Target, a CENP-V/GFA domain-containing protein from Coleophoma (possibly one domain of it): MASVNGACNCGAVQISIPEADFPKESLLCHCLNCKASGSALASLNLVIPASSVKMEKGQPKKYLETEGASGKPLDRWFCGDCGSPCFSISSAMPEISFVKSGLFMKEFKKTGRTMPAPAKEGWWRNHEEWEKSVGRNVVE

Starting binder, a nanobody: QVQLQESGGGLVQAGGSLRLSCAASGSDLSFNPMGWYRQAPGKQREFVAISFVGVTIYAGSVKGRFTISRDNAKNTVYLQMNSLEPEDTAVYYCNVYRGGTHYWGQGTQVTVSA

Predicted starting complex, target first:
């Protein structure tokens, strides 16, 4: 089966996802915790079955977030060596992994593969006034 | 608030098929996870399938036999259940996750006889 490979910035954490489970669209989240954890304007998430995320190398560290926008506990997994956000799993929907698109950006640029475009931007109210939305549907 | 109404349950012989439907009332749910869970007697409620932004996710025990689909214009999610086995006997619940809250229907009984 063909797989899509991703890695953190330092390469210590590597994952693979079956091509059949790799999404055609992504989601942007502008919640303040996503901005803080990634030091970014938003997190660009790939919705993937949690059982389909195969750890090929290493083990990320977990931060249990209990004070998030949803009010539900969220496990944020990140590389303990380089800090790269890897994926998040909500206790409310443990079957879904919100995989951070950054894990695939270096590989996709090398191979000319396009990152899935966002179908939705959530928590848009937290954007900076100089930003412009890019998702098909924007939710404040 | 979101209200959910399941239909399509019943009694079927092993190897048979059923199609469940779940209509949601209220606001547009096109970008909310919608899916199915089930609870057999004496067991915990378990995940069956979710549809979310064009992605479908199945429990391993039903993959290849069950198909989730949705009609966003009708706020309706469907579960086509083929090759049913006695172990599929359960109350099937429709679910929507919205605003940090899971909304549940009342459930529909599916009974698969040997």
């Amino acid at each position: 089966m063909a797989s899509v490979n991703g890695a953190c910035n330092c390469g210590a954490v590597q994952i693979s996802i079956p091509e059949a489970d790799f999404p055609k669209e992504s989601l942007l989240c502008h919640c303040l915790n996503c901005k803080a954890s990634g030091s970014a304007l938003a997190s660009l998430n790939l919705v993937i079955p949690a059982s389909s995320v195969k750890m090929e190398k290493g083990q990320p560290k977990k931060y249990l977030e209990t004070e998030g926008a949803s009010g539900k506990p969220l496990d944020r997994w990140f590389c303990g060596d380089c800090g790269s956000p890897c994926f998040s799993i909500s206790s409310a929907m443990p079957e879904i992994s919100f995989v951070k698109s950054g894990l695939f950006m270096k590989e996709f640029k090398k191979t000319g593969r396009t990152m899935p475009a966002p179908a939705k931007e959530g928590w848009w109210r937290n954007h900076e006034e100089w930003e412009k939305s890019v998702g098909r549907n924007v939710v404040e | 608030q979101v209200q959910l109404q399941e239909s399509g349950g019943g009694l079927v012989q092993a190897g048979g098929s059923l199609r469940l439907s779940c209509a949601a009332s209220g606001s547009d749910l096109s970008f909310n996870p919608m899916g199915w869970y089930r609870q057999a007697p004496g067991k915990q409620r378990e995940f069956v399938a979710i549809s979310f932004v064009g992605v479908t996710i199945y429990a391993g025990s039903v993959k290849g036999r069950f198909t989730i689909s949705r009609d966003n214009a009708k706020n309706t999610v469907y579960l086509q259940m083929n090759s049913l086995e006695p172990e599929d006997t359960a109350v099937y619940y429709c679910n929507v996750y919205r605003g940090g809250t899971h909304y549940w229907g009342q459930g529909t009984q599916v009974t698969v006889s040997a």

The site comprised hydrophobic strand residues of the target (L27, V47, P49, I96, F98), flanked by K120 and N137 and by loops bearing K24, E25, K72, A92, M93 and E95. Both chains are numbered sequentially, without an antibody scheme. All structures and binding outcomes were predicted, and none was measured. Each design was compared with the baseline, the best binder up to that point.

## Design 1: F52L/G100S

Binder F52, in CDR2, lay against target L27, V47 and F98, while the backbone of G100, in CDR3, hydrogen-bonded to target K72. Due to F52L/G100S, the predicted interaction was undermined. L52 reached only V47, and S100 bonded to the target's S70 backbone instead. Leucine may have underfilled the hydrophobic patch, although neither mutation was tested alone.

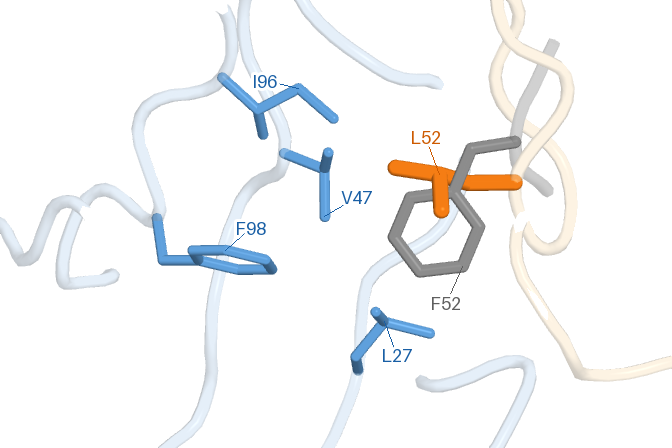
F52L beside target L27, V47, I96 and F98, with the old side chain gray, the new one orange and target residues blue. These views use one predicted model apiece and draw its polar contacts as dashes; the description keeps to bonds found in a majority of the models.

## Design 2: V53L/Y97N

Binder V53 (CDR2) touched target L27, and Y97 (CDR3) covered target A92 and M93. With V53L/Y97N, the complex was predicted to be about as stable as before. L53 only grazed its neighbours, N97 retained just M93, and binder F52 lost L27. Either these losses mattered little or the mutations offset each other.

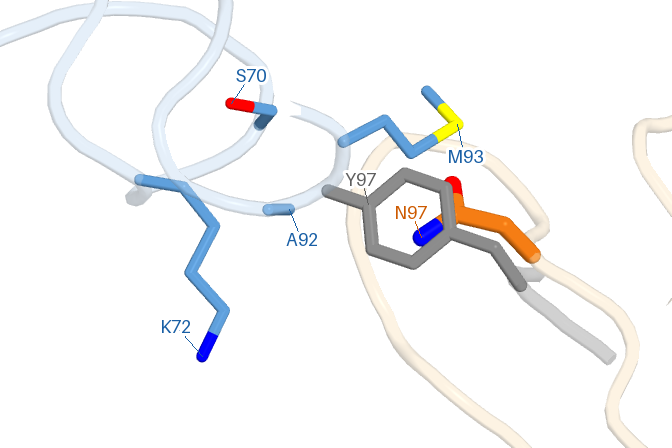
Y97N with target S70, K72, A92 and M93.

## Design 3: G54S

Binder G54, in CDR2, had no persistent target contact. G54S was computed to be binding-neutral. Serine brushed target P23, K24 and E25, apparently too lightly to matter.

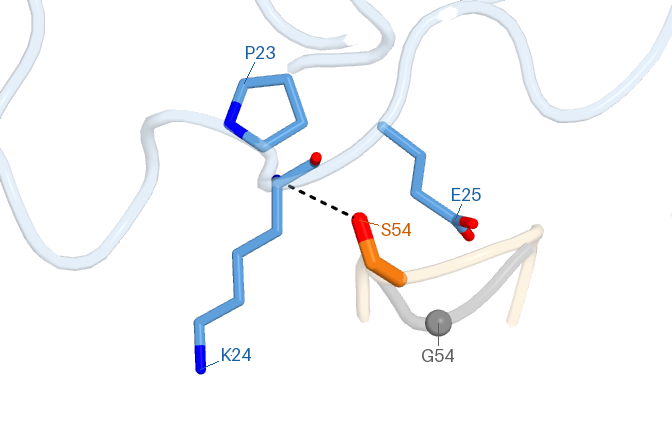
G54S with target P23, K24 and E25.

## Design 4: F31S

Binder F31, in CDR1, rested against target K120 and N137. F31S did not appreciably alter predicted binding. Serine still contacted K120, suggesting that the ring was dispensable.

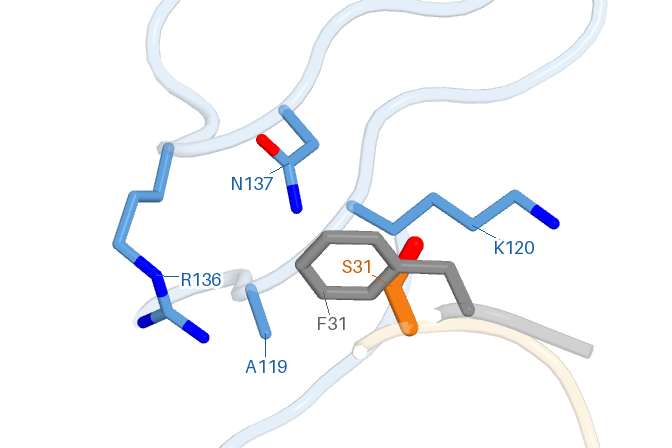
F31S with target A119, K120, R136 and N137.

## Design 5: G54S/T56L

Neither G54 nor T56, in the binder's CDR2, engaged the target consistently. Under G54S/T56L, the modelled interface became neither stronger nor weaker. S54 again skimmed target P23, K24 and E25, while L56 found no partner, so its added hydrophobic surface probably went unused.

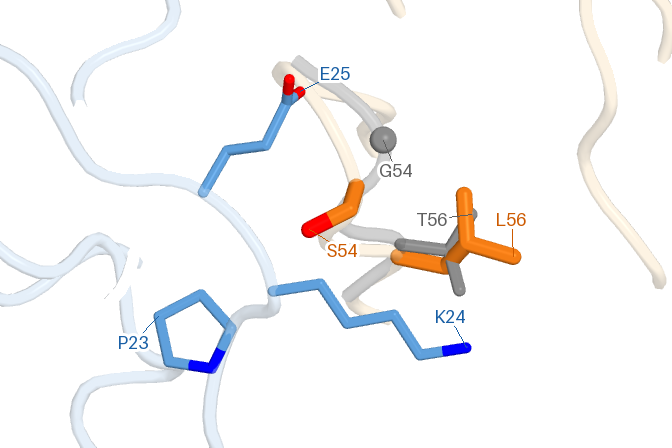
G54S/T56L with target P23, K24 and E25.

## Design 6: V55S/G99R

Binder V55 (CDR2) leaned on target V47, whereas G99 (CDR3) made no lasting contact. Due to V55S/G99R, the predicted interaction was reinforced, and this design became the baseline. S55 kept the V47 contact and added a hydrogen bond to its backbone. R99 remained unengaged, making serine the likelier contributor, although this pair alone could not establish that.

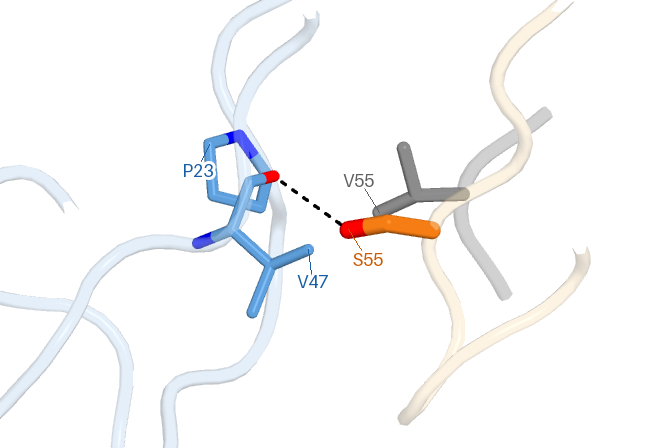
V55S with target P23 and V47.

## Design 7: S55V

This reversion replaced binder S55, which touched target V47 and bonded to its backbone, while retaining R99. With S55V, the complex was expected to be less stable. Valine contacted target V47 and P49 but had no hydroxyl to offer. Amid other shifts, binder I50 lost target I96, and a salt bridge between binder K63 and target D21 disappeared. The comparison isolated a benefit of serine, plausibly its hydrogen bond.

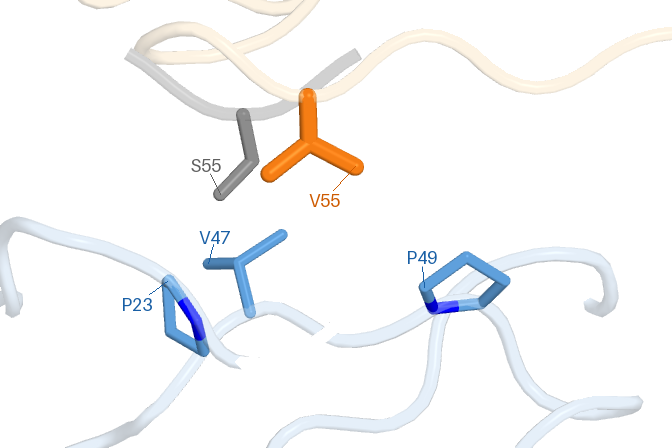
S55V with target P23, V47 and P49.

## Design 8: V53L

In the baseline, binder V53 only grazed target E25, S26 and A119. V53L was predicted to help binding and was carried forward. The longer side chain reached target L27, probably improving hydrophobic packing, and binder I57 gained target E95, although the K63 salt bridge was lost. The neutral result of design 2 may therefore have reflected Y97N or the different background.

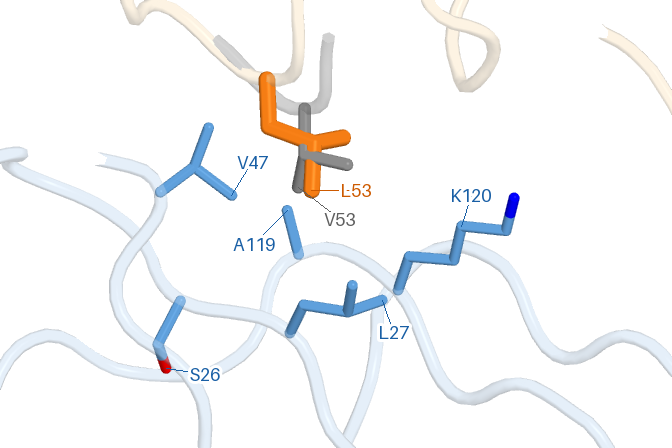
V53L with target S26, L27, V47, A119 and K120.

## Design 9: F31G/S55M

Binder F31 now contacted target A119, K120 and N137, with a backbone hydrogen bond to K120, while S55 bonded to the target's V47 backbone. F31G/S55M greatly reduced predicted binding. G31 preserved only the backbone bond, M55 abandoned V47 for target D21, P23 and P49, and binder F52 lost L27. Losing the serine hydroxyl probably contributed, as in design 7, but glycine's share could not be separated.

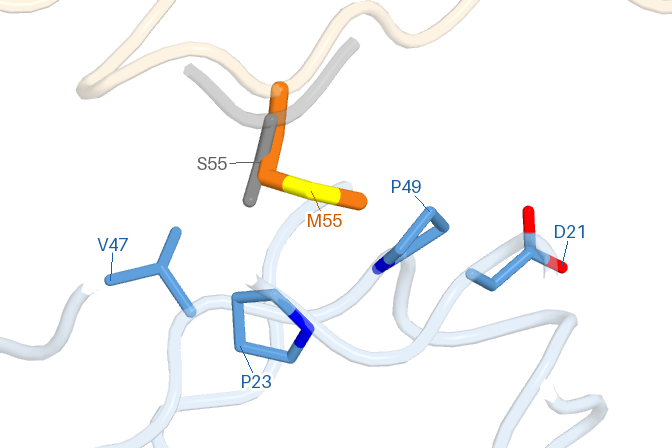
S55M with target D21, P23, V47 and P49.

## Design 10: Y97W/G100L

Binder Y97 sat against target A92 and M93, and G100 lay at the margin of target S70 and K72. Under Y97W/G100L, the modelled interface became much weaker. W97 kept the same partners and L100 met S70, but binder S55 lost its packing against V47. Added CDR3 bulk may have shifted the binder, though neither mutation could be blamed individually.

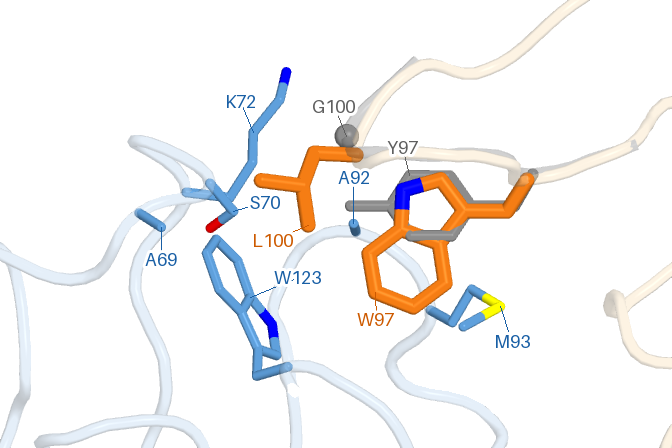
Y97W/G100L with target A69, S70, K72, A92, M93 and W123.

## Design 11: F31I

The ring of binder F31 met target A119, K120 and N137, and its backbone bonded to K120. F31I left the predicted interaction essentially undisturbed. Isoleucine preserved that bond and the contacts with K120 and N137, again suggesting that aromaticity was unnecessary.

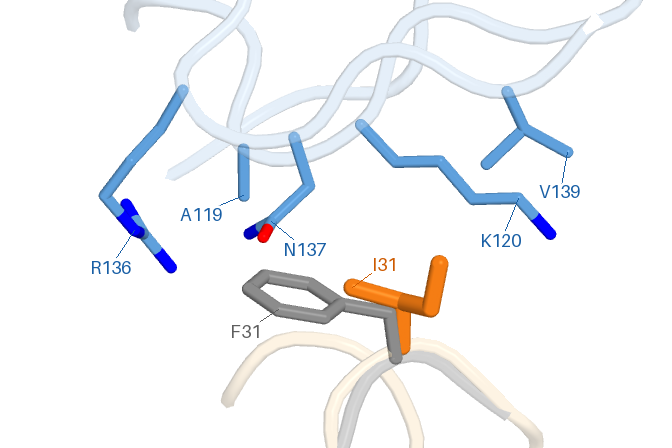
F31I with target A119, K120, R136, N137 and V139.

## Design 12: I57D

Binder I57, in CDR2, nestled against target P49, E95 and I96. With I57D, the complex was predicted to be far less stable, and no reliable binding arrangement emerged. Placing a carboxylate between nonpolar residues and near acidic E95 was presumably costly.

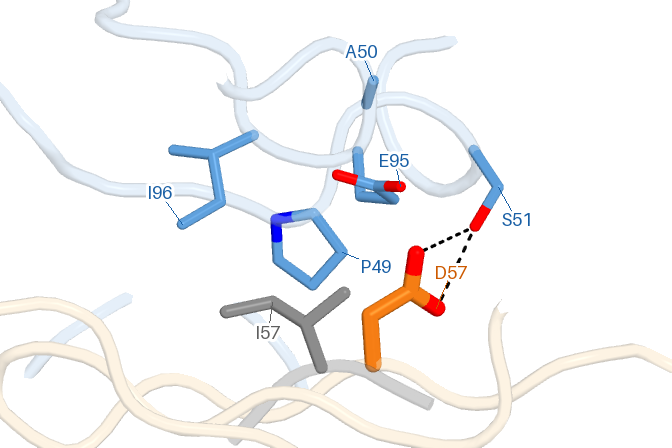
I57D with target P49, A50, S51, E95 and I96.

## Design 13: L53F

Binder L53 abutted target L27. L53F was computed to hinder binding severely. Phenylalanine reached target L27, V47, A119 and K120, but its binder neighbours paid for this: F52 exchanged L27 for I96, S55 lost packing against V47, and I57 lost E95. The ring was probably too bulky for a space that suited leucine.

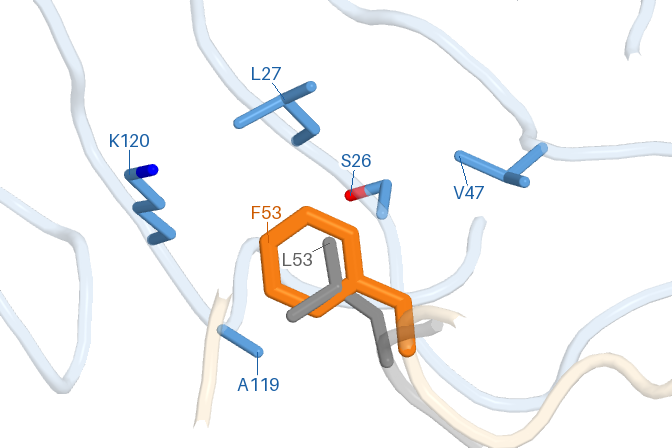
L53F with target S26, L27, V47, A119 and K120.

## Design 14: I50D

Binder I50, at the start of CDR2, made only glancing contact with target I96. I50D sharply reduced predicted binding, leaving the binder without a dependable placement. So light a contact did not explain the loss, but aspartate may have buried a charge or disturbed the loop's support.

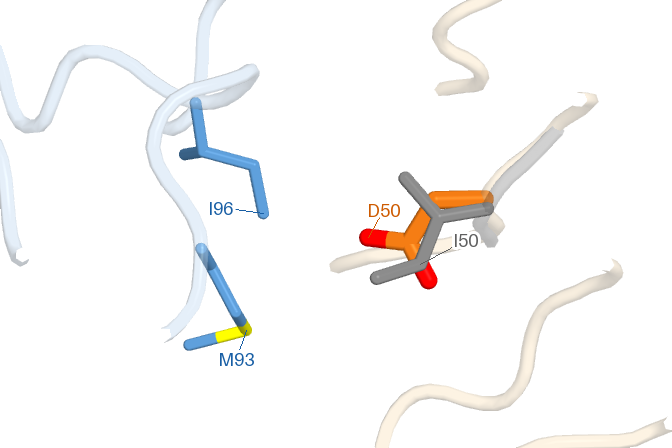
I50D, overlaid on the baseline pose, with target M93 and I96.

## Design 15: N32T/I57A

Binder N32 (CDR1) brushed target K120, and I57 contacted target P49, E95 and I96. Under N32T/I57A, the modelled interface remained about as strong. T32 had no stable partner, A57 kept only P49, and binder F31 gained target R136. Unless compensation hid a loss, aspartate's charge, more than its size, probably explained design 12.

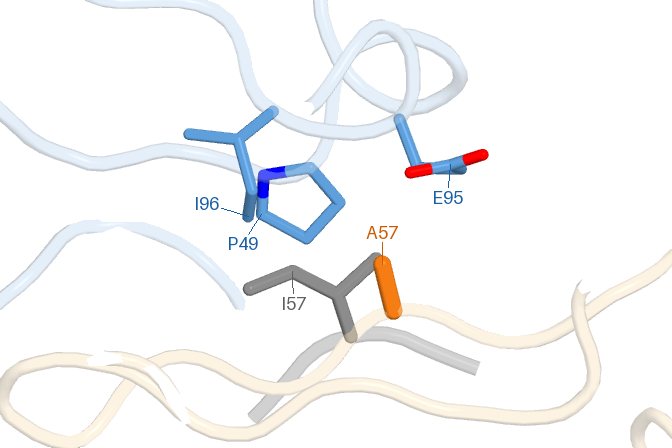
I57A with target P49, E95 and I96.

## Design 16: F31L/G54S

Binder F31 lay against target A119, K120 and N137, whereas G54 had no regular partner. Due to F31L/G54S, the predicted interaction was reinforced, and both mutations were retained. L31 kept the K120 backbone bond and contacts with K120 and N137. S54 now settled against target E25 and hydrogen-bonded to the K24 and E25 backbones. These bonds offered a plausible explanation, but G54S had been neutral in the starting binder, so any benefit probably depended on the accompanying mutations.

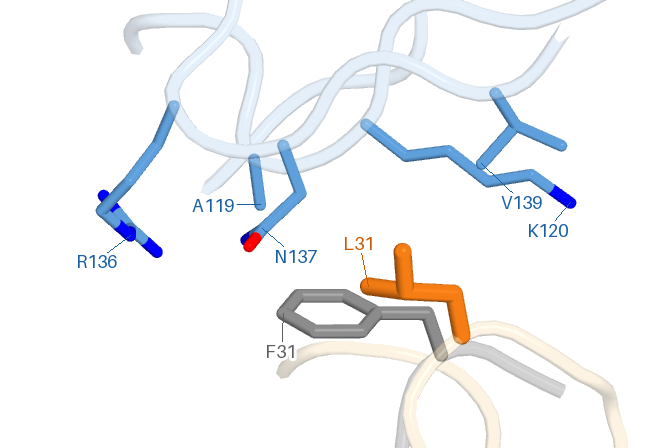
F31L with target A119, K120, R136, N137 and V139.

## Requirements of the site

The best design, F31L/V53L/G54S/V55S/G99R, had a confidently modelled interface and was predicted to bind far better than the starting nanobody.

Final sequence: QVQLQESGGGLVQAGGSLRLSCAASGSDLSLNPMGWYRQAPGKQREFVAISFLSSTIYAGSVKGRFTISRDNAKNTVYLQMNSLEPEDTAVYYCNVYRRGTHYWGQGTQVTVSA

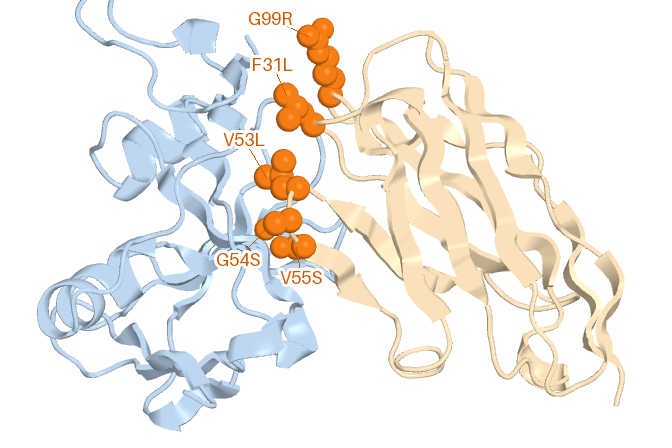
The final complex, with the target pale blue, the binder pale orange and side chains differing from the start as orange spheres.

The predictions favored an interface carried by the binder's CDR2. F52 covered target L27, V47 and F98, leucine at 53 fitted L27 better than valine or phenylalanine, and nonpolar residues at 50 and 57 faced I96 and P49. Small hydroxyl side chains complemented this core by bonding to target backbone: serine at 55 to V47 and, less certainly, serine at 54 to K24 and E25.

At the periphery, binder position 31 accepted several side chains beside target K120. Binder P33, Y97 and H102 held the target's A92–M93 loop and framework F47 met E95, although their individual contributions were not isolated. The predictions disfavored aspartate at binder positions 50 or 57, phenylalanine at 53, loss of the hydroxyl at 55, and enlarging 97 and 100 together.